Designing a minibinder against a DUF2958 domain-containing protein

The target is a DUF2958 domain-containing protein from Bacillota.

Target sequence: MKLITKELEKLFEKYPIGSQDGLAGKAKVIAKFFNPTGVGTWIITEGNKLENGDYEMFGYCHLGDDEMAELGYVMLSELENLKLPFGLKVERDLYMPKDCDLIQAMKTTGITPPSYMLEDYEKEQNNDNMDYDY

Starting binder sequence: MPSDEEVLEELRRYLEERRESFRRIAREFLPVPEEEAVRFIALSKVRKIAGNVPKELIERVEELVREVVQ

A model of the two together, with the target as the first chain:
């Protein structure tokens, strides 16, 4: 399947690399890519189109091991070139909720968000309620 | 800014510290060879260390990956 559509190109223009610095789990998700043959999930929040037509993407990269999972970079070409069994390829999740943030995408994927991201996310959710507790 | 040699040394240490985790990922989670799993993560990590990663540095990273997995 085609991983990048014209709609996603517009989202990448809205969210270039660096544009969501500091948002952590509140960063808006552009797309989720996944391994259809097993574990492997890339939840993308930022990206730049390169001159050669490739994309440099940034997001949460989870290859099945929670300890190795982290925010990081992945190139579109790296996802397209990943060799999977039976000639299968990385796919794009077609059912992501609109306007989804990173924590929401992790939870719908069944990924436990890292503690540092949950702490910031919960603090921001609680700031509206905790301004009178602080 | 770190030199290419400083970037590659940091990357080598990072990959070697996690060698058993890569073997576990390749064996149990992603159905791909260990070298591909390591290369995928190494390229992500070097972009975090160096920011802009020219083609020459990518080639050196791929050589480092082959050295680490043997």
């Amino acid at each position: 399947m085609k991983l990048i559509t014209k709609e996603l190109e517009k989202l990448f223009e809205k969210y270039p690399i660096g544009s969501q610095d500091g948002l952590a789990g509140k960063a808006k998700v552009i797309a989720k890519f996944f391994n259809p043959t097993g574990v492997g999930t890339w939840i993308i929040t930022e990206g730049n189109k390169l001159e050669n037509g490739d994309y440099e993407m940034f997001g949460y990269c989870h290859l099945g091991d929670d300890e190795m999972a982290e925010l990081g970079y992945v190139m579109l070409s790296e996802l397209e070139n990943l060799k999977l069994p039976f000639g299968l390829k990385v796919e794009r999740d077609l059912y992501m909720p609109k306007d989804c943030d990173l924590i929401q995408a992790m939870k719908t994927t069944g990924i436990t968000p890292p503690s540092y991201m949950l702490e910031d996310y919960e603090k921001e959710q609680n700031n509206d309620n905790m301004d009178y507790d602080y | 800014m770190p030199s290419d040699e400083e970037v590659l040394e940091e990357l080598r240490r990072y990959l070697e510290e996690r060698r058993e985790s890569f073997r576990r990922i390749a064996r149990e989670f992603l159905p791909v060879p260990e070298e591909e799993a390591v290369r995928f993560i190494a390229l992500s990590k070097v972009r975090k260390i160096a920011g802009n990663v020219p083609k020459e540095l990518i080639e050196r990273v791929e050589e480092l990956v082959r050295e680490v997995v043997q």

Every structure here is computed, and every verdict on binding is a prediction drawn from those structures rather than a measurement.

What happens when F29→Y adds a hydroxyl to a ring in the binder's first helix? The substitution is predicted to diminish binding. Neither the starting sequence nor this design settles into a reliable position on the target, so there are no dependable contacts to explain the difference. The start remains the parent sequence, the one on which each new design is built and against which it is judged.

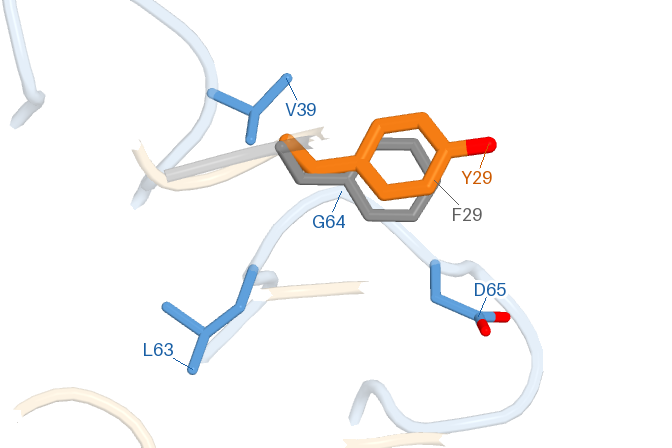
F29→Y with target V39, L63, G64 and D65; in close-ups the old side chain is gray, the new one orange and the target blue. Each close-up shows one of several predicted models, with close polar atoms joined by dashes; the text follows the consensus of the predictions, so the two can differ.

How does the binder fare with three smaller hydrophobic residues, F22→L in the first helix and F40→L and I41→V in the second? Together they are predicted to boost binding greatly, and a well-defined complex appears. Binder L40 rests against target E78 and L82, while L22 grazes target M68 and V41 grazes target L63 and M68. Less bulk may let the helices seat properly, though this design cannot apportion the credit. All three substitutions enter the parent sequence.

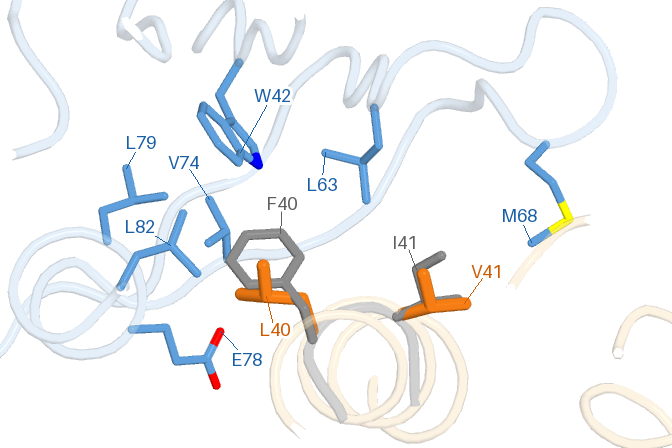
F40→L and I41→V with target residues including L63, M68, E78 and L82.

What about R18→Y, S21→A and L22→A, all in the first helix? The predicted effect is strongly negative. All three new side chains touch target M68, but alanine cannot make the hydrogen bond that binder S21 gave to target D65. Binder Y14 also loses its hydrogen bond to target E70, and binder F29 leaves target G64 and D65. A new salt bridge from binder R24 to target E67 apparently does not make up for this. No one substitution can be blamed, and the set is dropped.

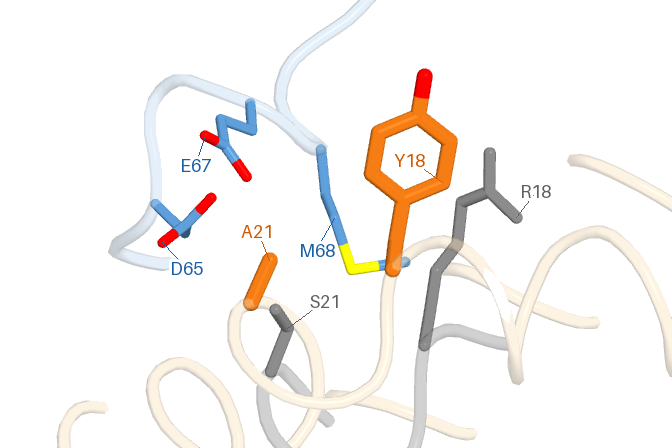
S21→A and R18→Y with target D65, E67 and M68.

Does L30→E, an acid in place of a leucine at the end of the first helix, help or hurt? It is expected to hurt. Binder L30 lies against target L63, whereas glutamate finds no lasting partner, and the neighboring F29 shifts from target G64 and D65 toward W42. A charged group is a poor match for a leucine surface, which probably explains the loss. L30 stays.

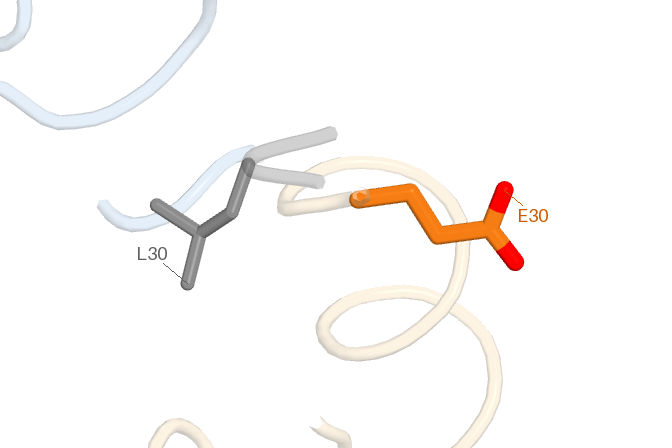
L30→E, with the parent binder laid onto the new pose.

Suppose three side chains grow at once, with L30→F in the first helix and L40→Y and S44→K in the second? This is predicted to be highly deleterious, and the binder no longer has a reliable placement. In the parent sequence, the leucines meet target L63, E78 and L82, and S44 lies against target Y73 and hydrogen-bonds to its backbone. Crowding at any of these sites could be responsible. None of the substitutions is kept.

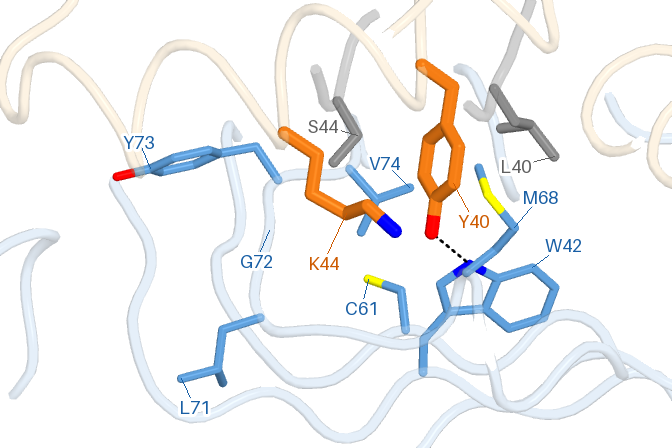
L40→Y and S44→K with target residues including W42, L71, G72 and Y73.

What does L40→F do alone, restoring the starting residue in the second helix? It is predicted to diminish binding. The ring keeps leucine's contacts with target E78 and L82 and also reaches target W42, L63, V74 and L79, so touching more of the target need not mean fitting it better. Leucine stays, and probably accounts for part of the earlier gain. Because the complex survives here, the substitutions at binder positions 22 and 41 likely contributed too.

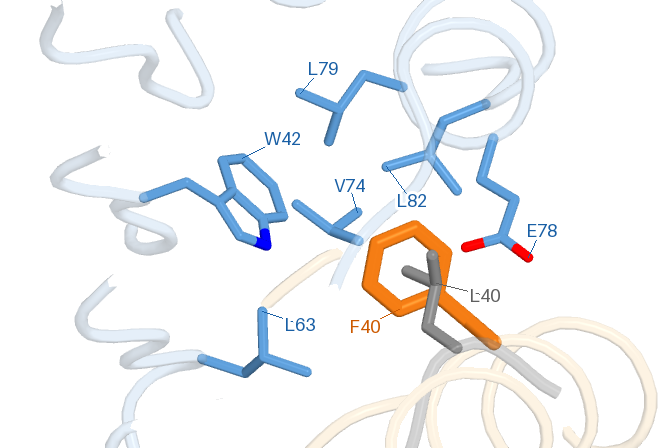
L40→F with target W42, L63, V74, E78, L79 and L82.

How does Y14→F, which removes a hydroxyl from the first helix, turn out? The predicted effect is negative. Binder Y14 hydrogen-bonds to target E70, while phenylalanine only brushes E70 and target M68. The likely cost is that the carboxylate loses a polar partner and gets nothing in exchange. The parent sequence keeps its tyrosine.

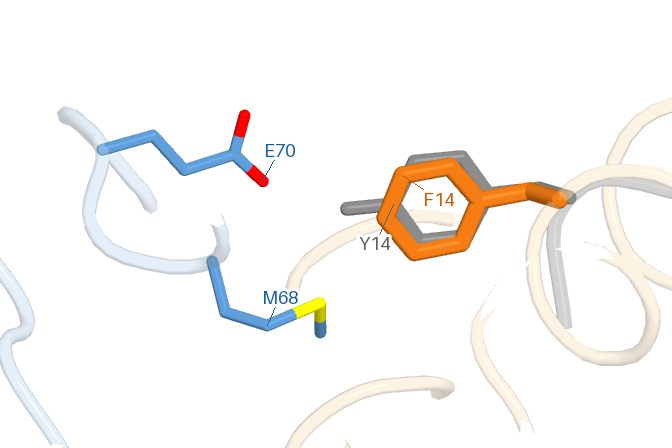
Y14→F with target M68 and E70.

Does it matter if I25→L moves a branch within a side chain of the first helix? The substitution is expected to hurt binding. Binder I25 fits against target L63, D65 and M68, and leucine retains only L63. The two residues are the same size and similarly hydrophobic, so shape seems to decide the matter, and isoleucine is retained.

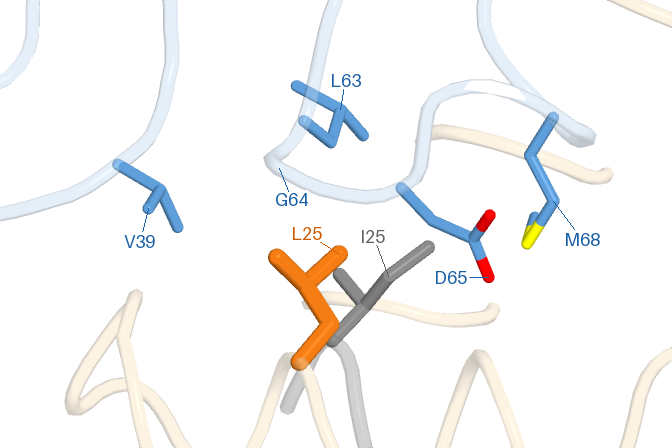
I25→L with target residues including L63, D65 and M68.

What if L40→K puts a positive charge on the second helix? This is predicted to diminish binding sharply, leaving no trustworthy model of the complex. Binder L40 touches target E78, which might seem to invite a lysine, but it also touches target L82, in a site lined by target W42, V74 and L79. Burying a charge in such hydrophobic surroundings is probably too costly. The design is set aside.

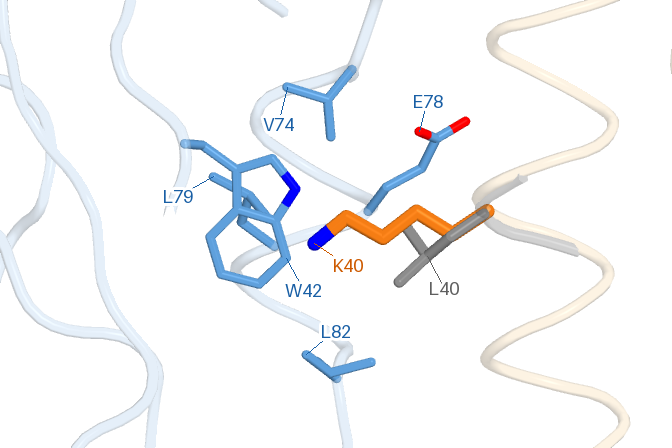
L40→K, laid onto the parent's pose, with target W42, V74, E78, L79 and L82.

How do Y14→N, I25→L and F29→N fare together in the first helix? The combination is predicted to be strongly deleterious, and the binding pose becomes uncertain. In the parent sequence, F29 covers target V39, G64 and D65 and forms a backbone hydrogen bond with V39. Replacing that ring with a small polar group could compound the known cost of I25→L, and the Y14 bond to target E70 is at stake as well. Their shares cannot be separated here, and all three are discarded.

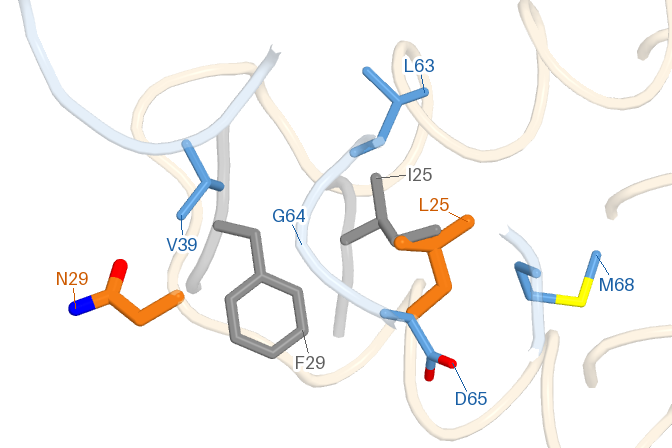
I25→L and F29→N with target V39, L63, G64, D65 and M68.

What comes of V41→L, one more carbon in the second helix? The predicted effect is negative. Leucine presses against target L63 and M68, which valine only skims, but binder F29 moves off target G64 and D65 toward G40. Filling this space may nudge the first helix out of its preferred position. Valine stays.

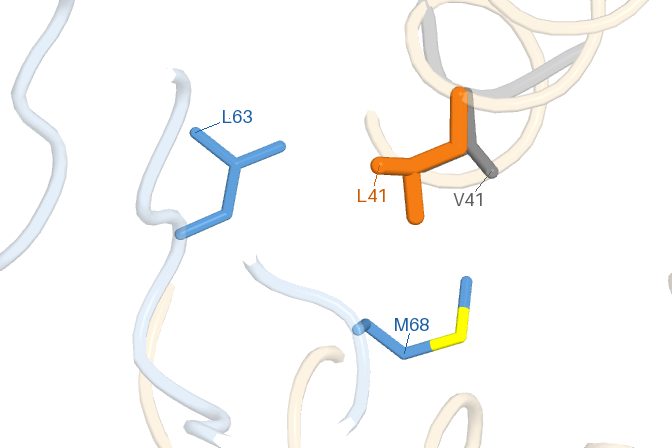
V41→L with target L63 and M68.

And I49→L, farther along the second helix? It is predicted to boost binding. Neither residue makes a persistent contact with the target, and the only gain is a distant hydrogen bond involving the backbone, between binder L30 and target T37. Leucine generally suits a helix better than isoleucine, so the effect may come through the binder's own fold, but the contacts do not establish a cause. L49 joins the parent sequence.

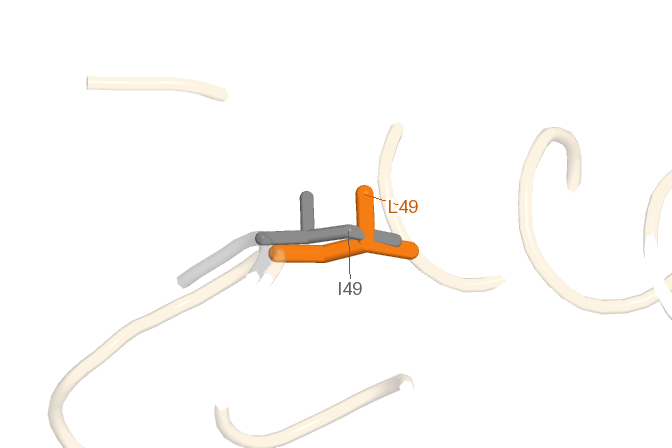
Close-up of I49→L in the binder.

What follows from P31→K, in the loop between the first two helices? The substitution is predicted to be beneficial. Lysine lies against target P85, as proline did. Binder F29 gains contact with target L63 but loses its backbone hydrogen bond to target V39, and the bond between binder L30 and target T37 disappears. Removing proline's constraint may let the end of the helix settle differently, and no salt bridge appears that would credit the charge. K31 is carried into the parent sequence.

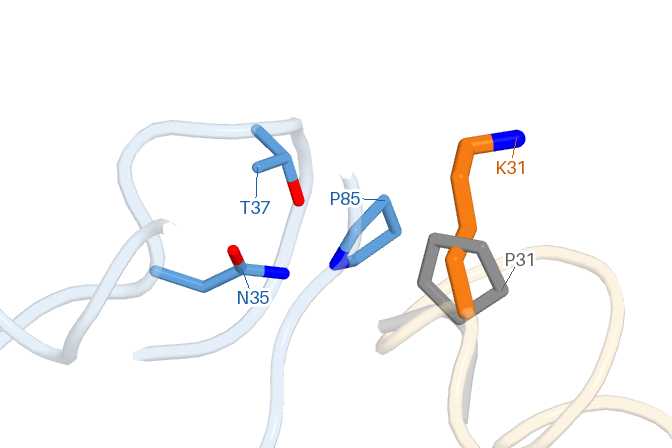
P31→K with target N35, T37 and P85.

How does the second helix respond to L40→W? This is expected to hurt binding severely. Binder L40 sits against target L82, whereas the tryptophan design finds no dependable pose. Taken with phenylalanine and lysine, the result suggests a site that wants a hydrophobic side chain of moderate size. Leucine is kept.

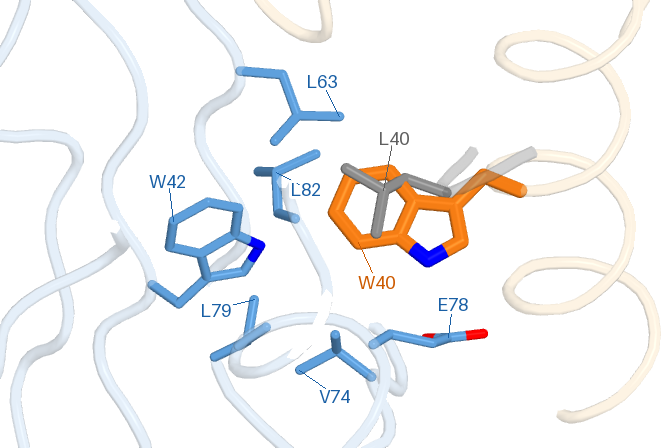
L40→W with target W42, L63, V74, E78, L79 and L82.

What is the effect of Y14→N by itself in the first helix? It is predicted to be neutral. Asparagine makes no stable target contact, so the hydrogen bond to target E70 goes, and binder F29 slips off target L63. However, binder R18 now forms a salt bridge with E70. That compensation, absent with Y14→F, may explain why the two substitutions differ, although their parent sequences differ too. With no gain, Y14 remains.

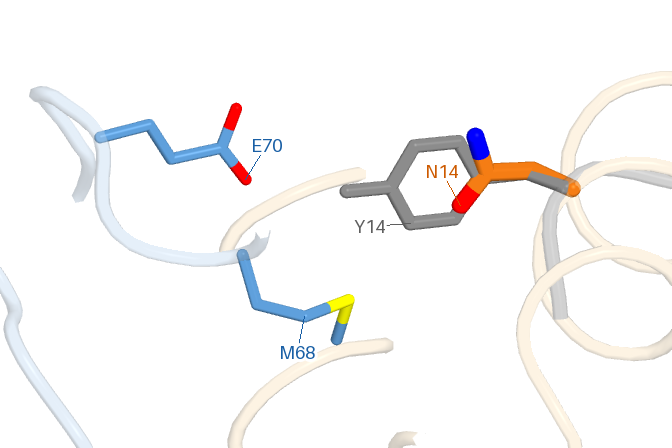
Y14→N with target M68 and E70.

What about Y14→W and F29→L in the first helix, combined with K31→R in the loop? The set is predicted to diminish binding. Tryptophan trades the hydrogen bond to target E70 for contact with target M68. Leucine keeps target V39 and G64 but gives up the ring's contacts with L63 and D65, and binder S21 loses its hold on target D65 and M68. Arginine stays on target P85 and adds a hydrogen bond to the backbone of target T37. The losses seem to outweigh the gains, with no single culprit, and the parent sequence is unchanged.

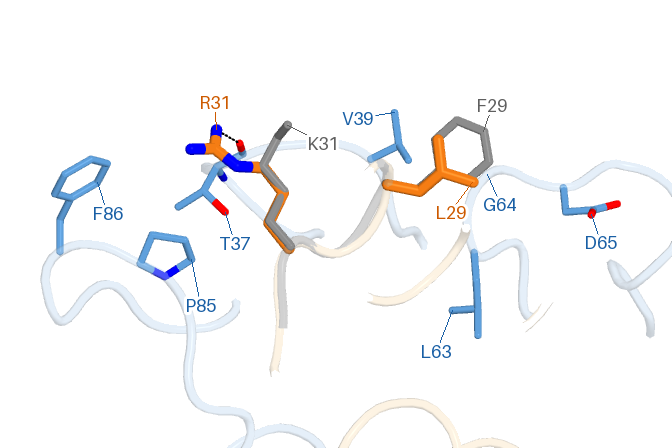
F29→L and K31→R with target residues including T37, V39, L63, D65 and P85.

How does L30→F fare alone at the end of the first helix? The predicted effect is large and negative. The ring reaches beyond target L63 to N35, G40, W42 and L82, and a backbone hydrogen bond forms with N35. Meanwhile binder S21 loses its bond to target D65, and binder F29 comes off target L63. Making room for the ring may displace the helix. L30 is retained, having outperformed both a charged residue and a larger one.

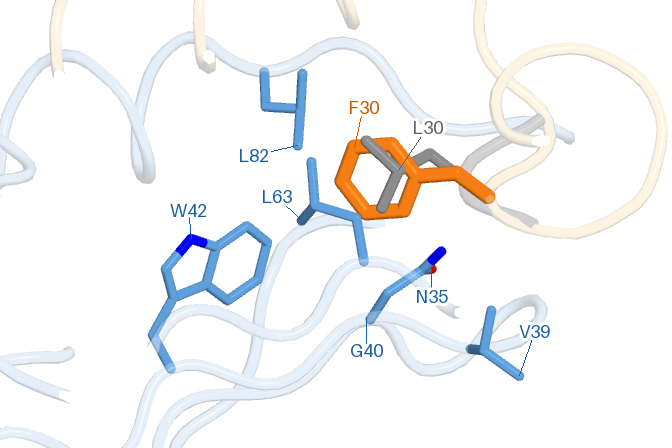
L30→F with target N35, V39, G40, W42, L63 and L82.

What if L22→K in the first helix accompanies L43→I and K48→E in the second? This design is expected to hurt binding greatly, and no reliable complex emerges. In the parent sequence, L22 touches target M68 and L43 touches target E78, while K48 forms a salt bridge with target E70, hydrogen-bonds to the backbone of target L71 and lies on target Y73. Reversing that charge could repel E70, but the other substitutions may also contribute. None is adopted.

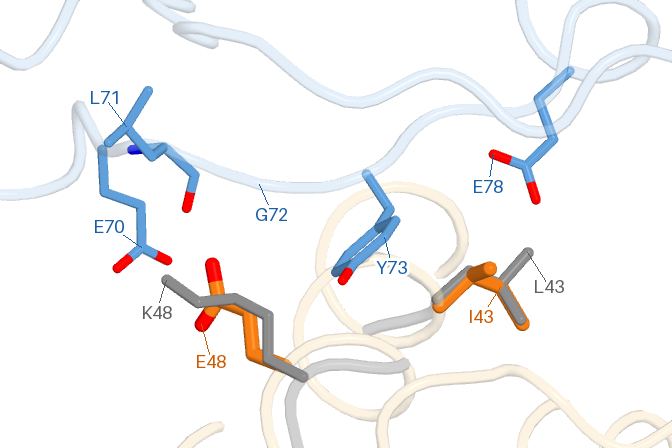
K48→E and L43→I, laid onto the parent's pose, with target E70, L71, G72, Y73 and E78.

Does the extra methyl of S44→T in the second helix make a difference? It is predicted to be deleterious. Threonine preserves the hydrogen bond to the backbone of target Y73 and adds contact with target G72. Yet binder L40 leaves target L82, V41 leaves target M68, and Y14 loses its bond to target E70, which pairs with binder K45 instead. So close to the target's strand, even a methyl may shift the helix. Serine stays.

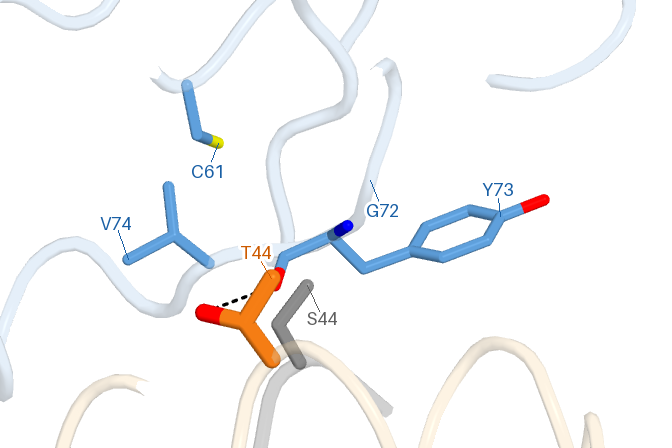
S44→T with target C61, G72, Y73 and V74.

The best design overall carries F22→L, P31→K, F40→L, I41→V and I49→L. It has a confidently modelled interface and is predicted to bind far better than the start.

Final binder sequence: MPSDEEVLEELRRYLEERRESLRRIAREFLKVPEEEAVRLVALSKVRKLAGNVPKELIERVEELVREVVQ

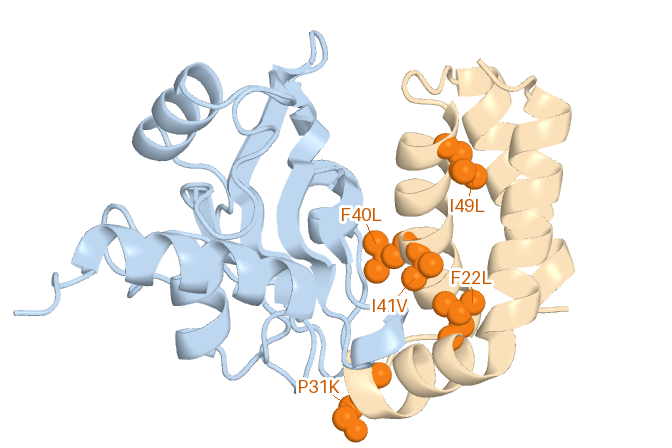
The whole final complex, with the target in pale blue, the binder in pale orange and side chains that differ from the start as orange spheres.

What does this target want from a binder? The predictions favor a closely fitted hydrophobic center. Binder I25, F29 and L30 gather around target L63, binder L22 and V41 meet target M68, and binder L40 and V32 meet target L82. The preferred residues are isoleucine at 25, leucine at 30 and 40, and a small valine at 41. The support for leucine at 22 and phenylalanine at 29 is less direct.

Around that center, the models favor hydrogen-bond donors and positive charges facing the target's acids. Binder S21 and R24 engage target D65, binder Y14 and K48 engage target E70, and binder R47 pairs with target E78 while lying on Y73 and M75. Most of these pairs are not tested individually, and Y14 appears replaceable when another residue takes over its partner. A small serine at binder position 44 suits the backbone of target Y73. Lysine at 31 and leucine at 49 are also favored, possibly through the binder's own conformation.

The predictions argue against charges or aromatic rings at binder positions 30 and 40, extra bulk at 41 and 44, and probably an acid at 48. Added contacts deserve caution on this surface, since larger side chains repeatedly touch more of the target while lowering predicted binding.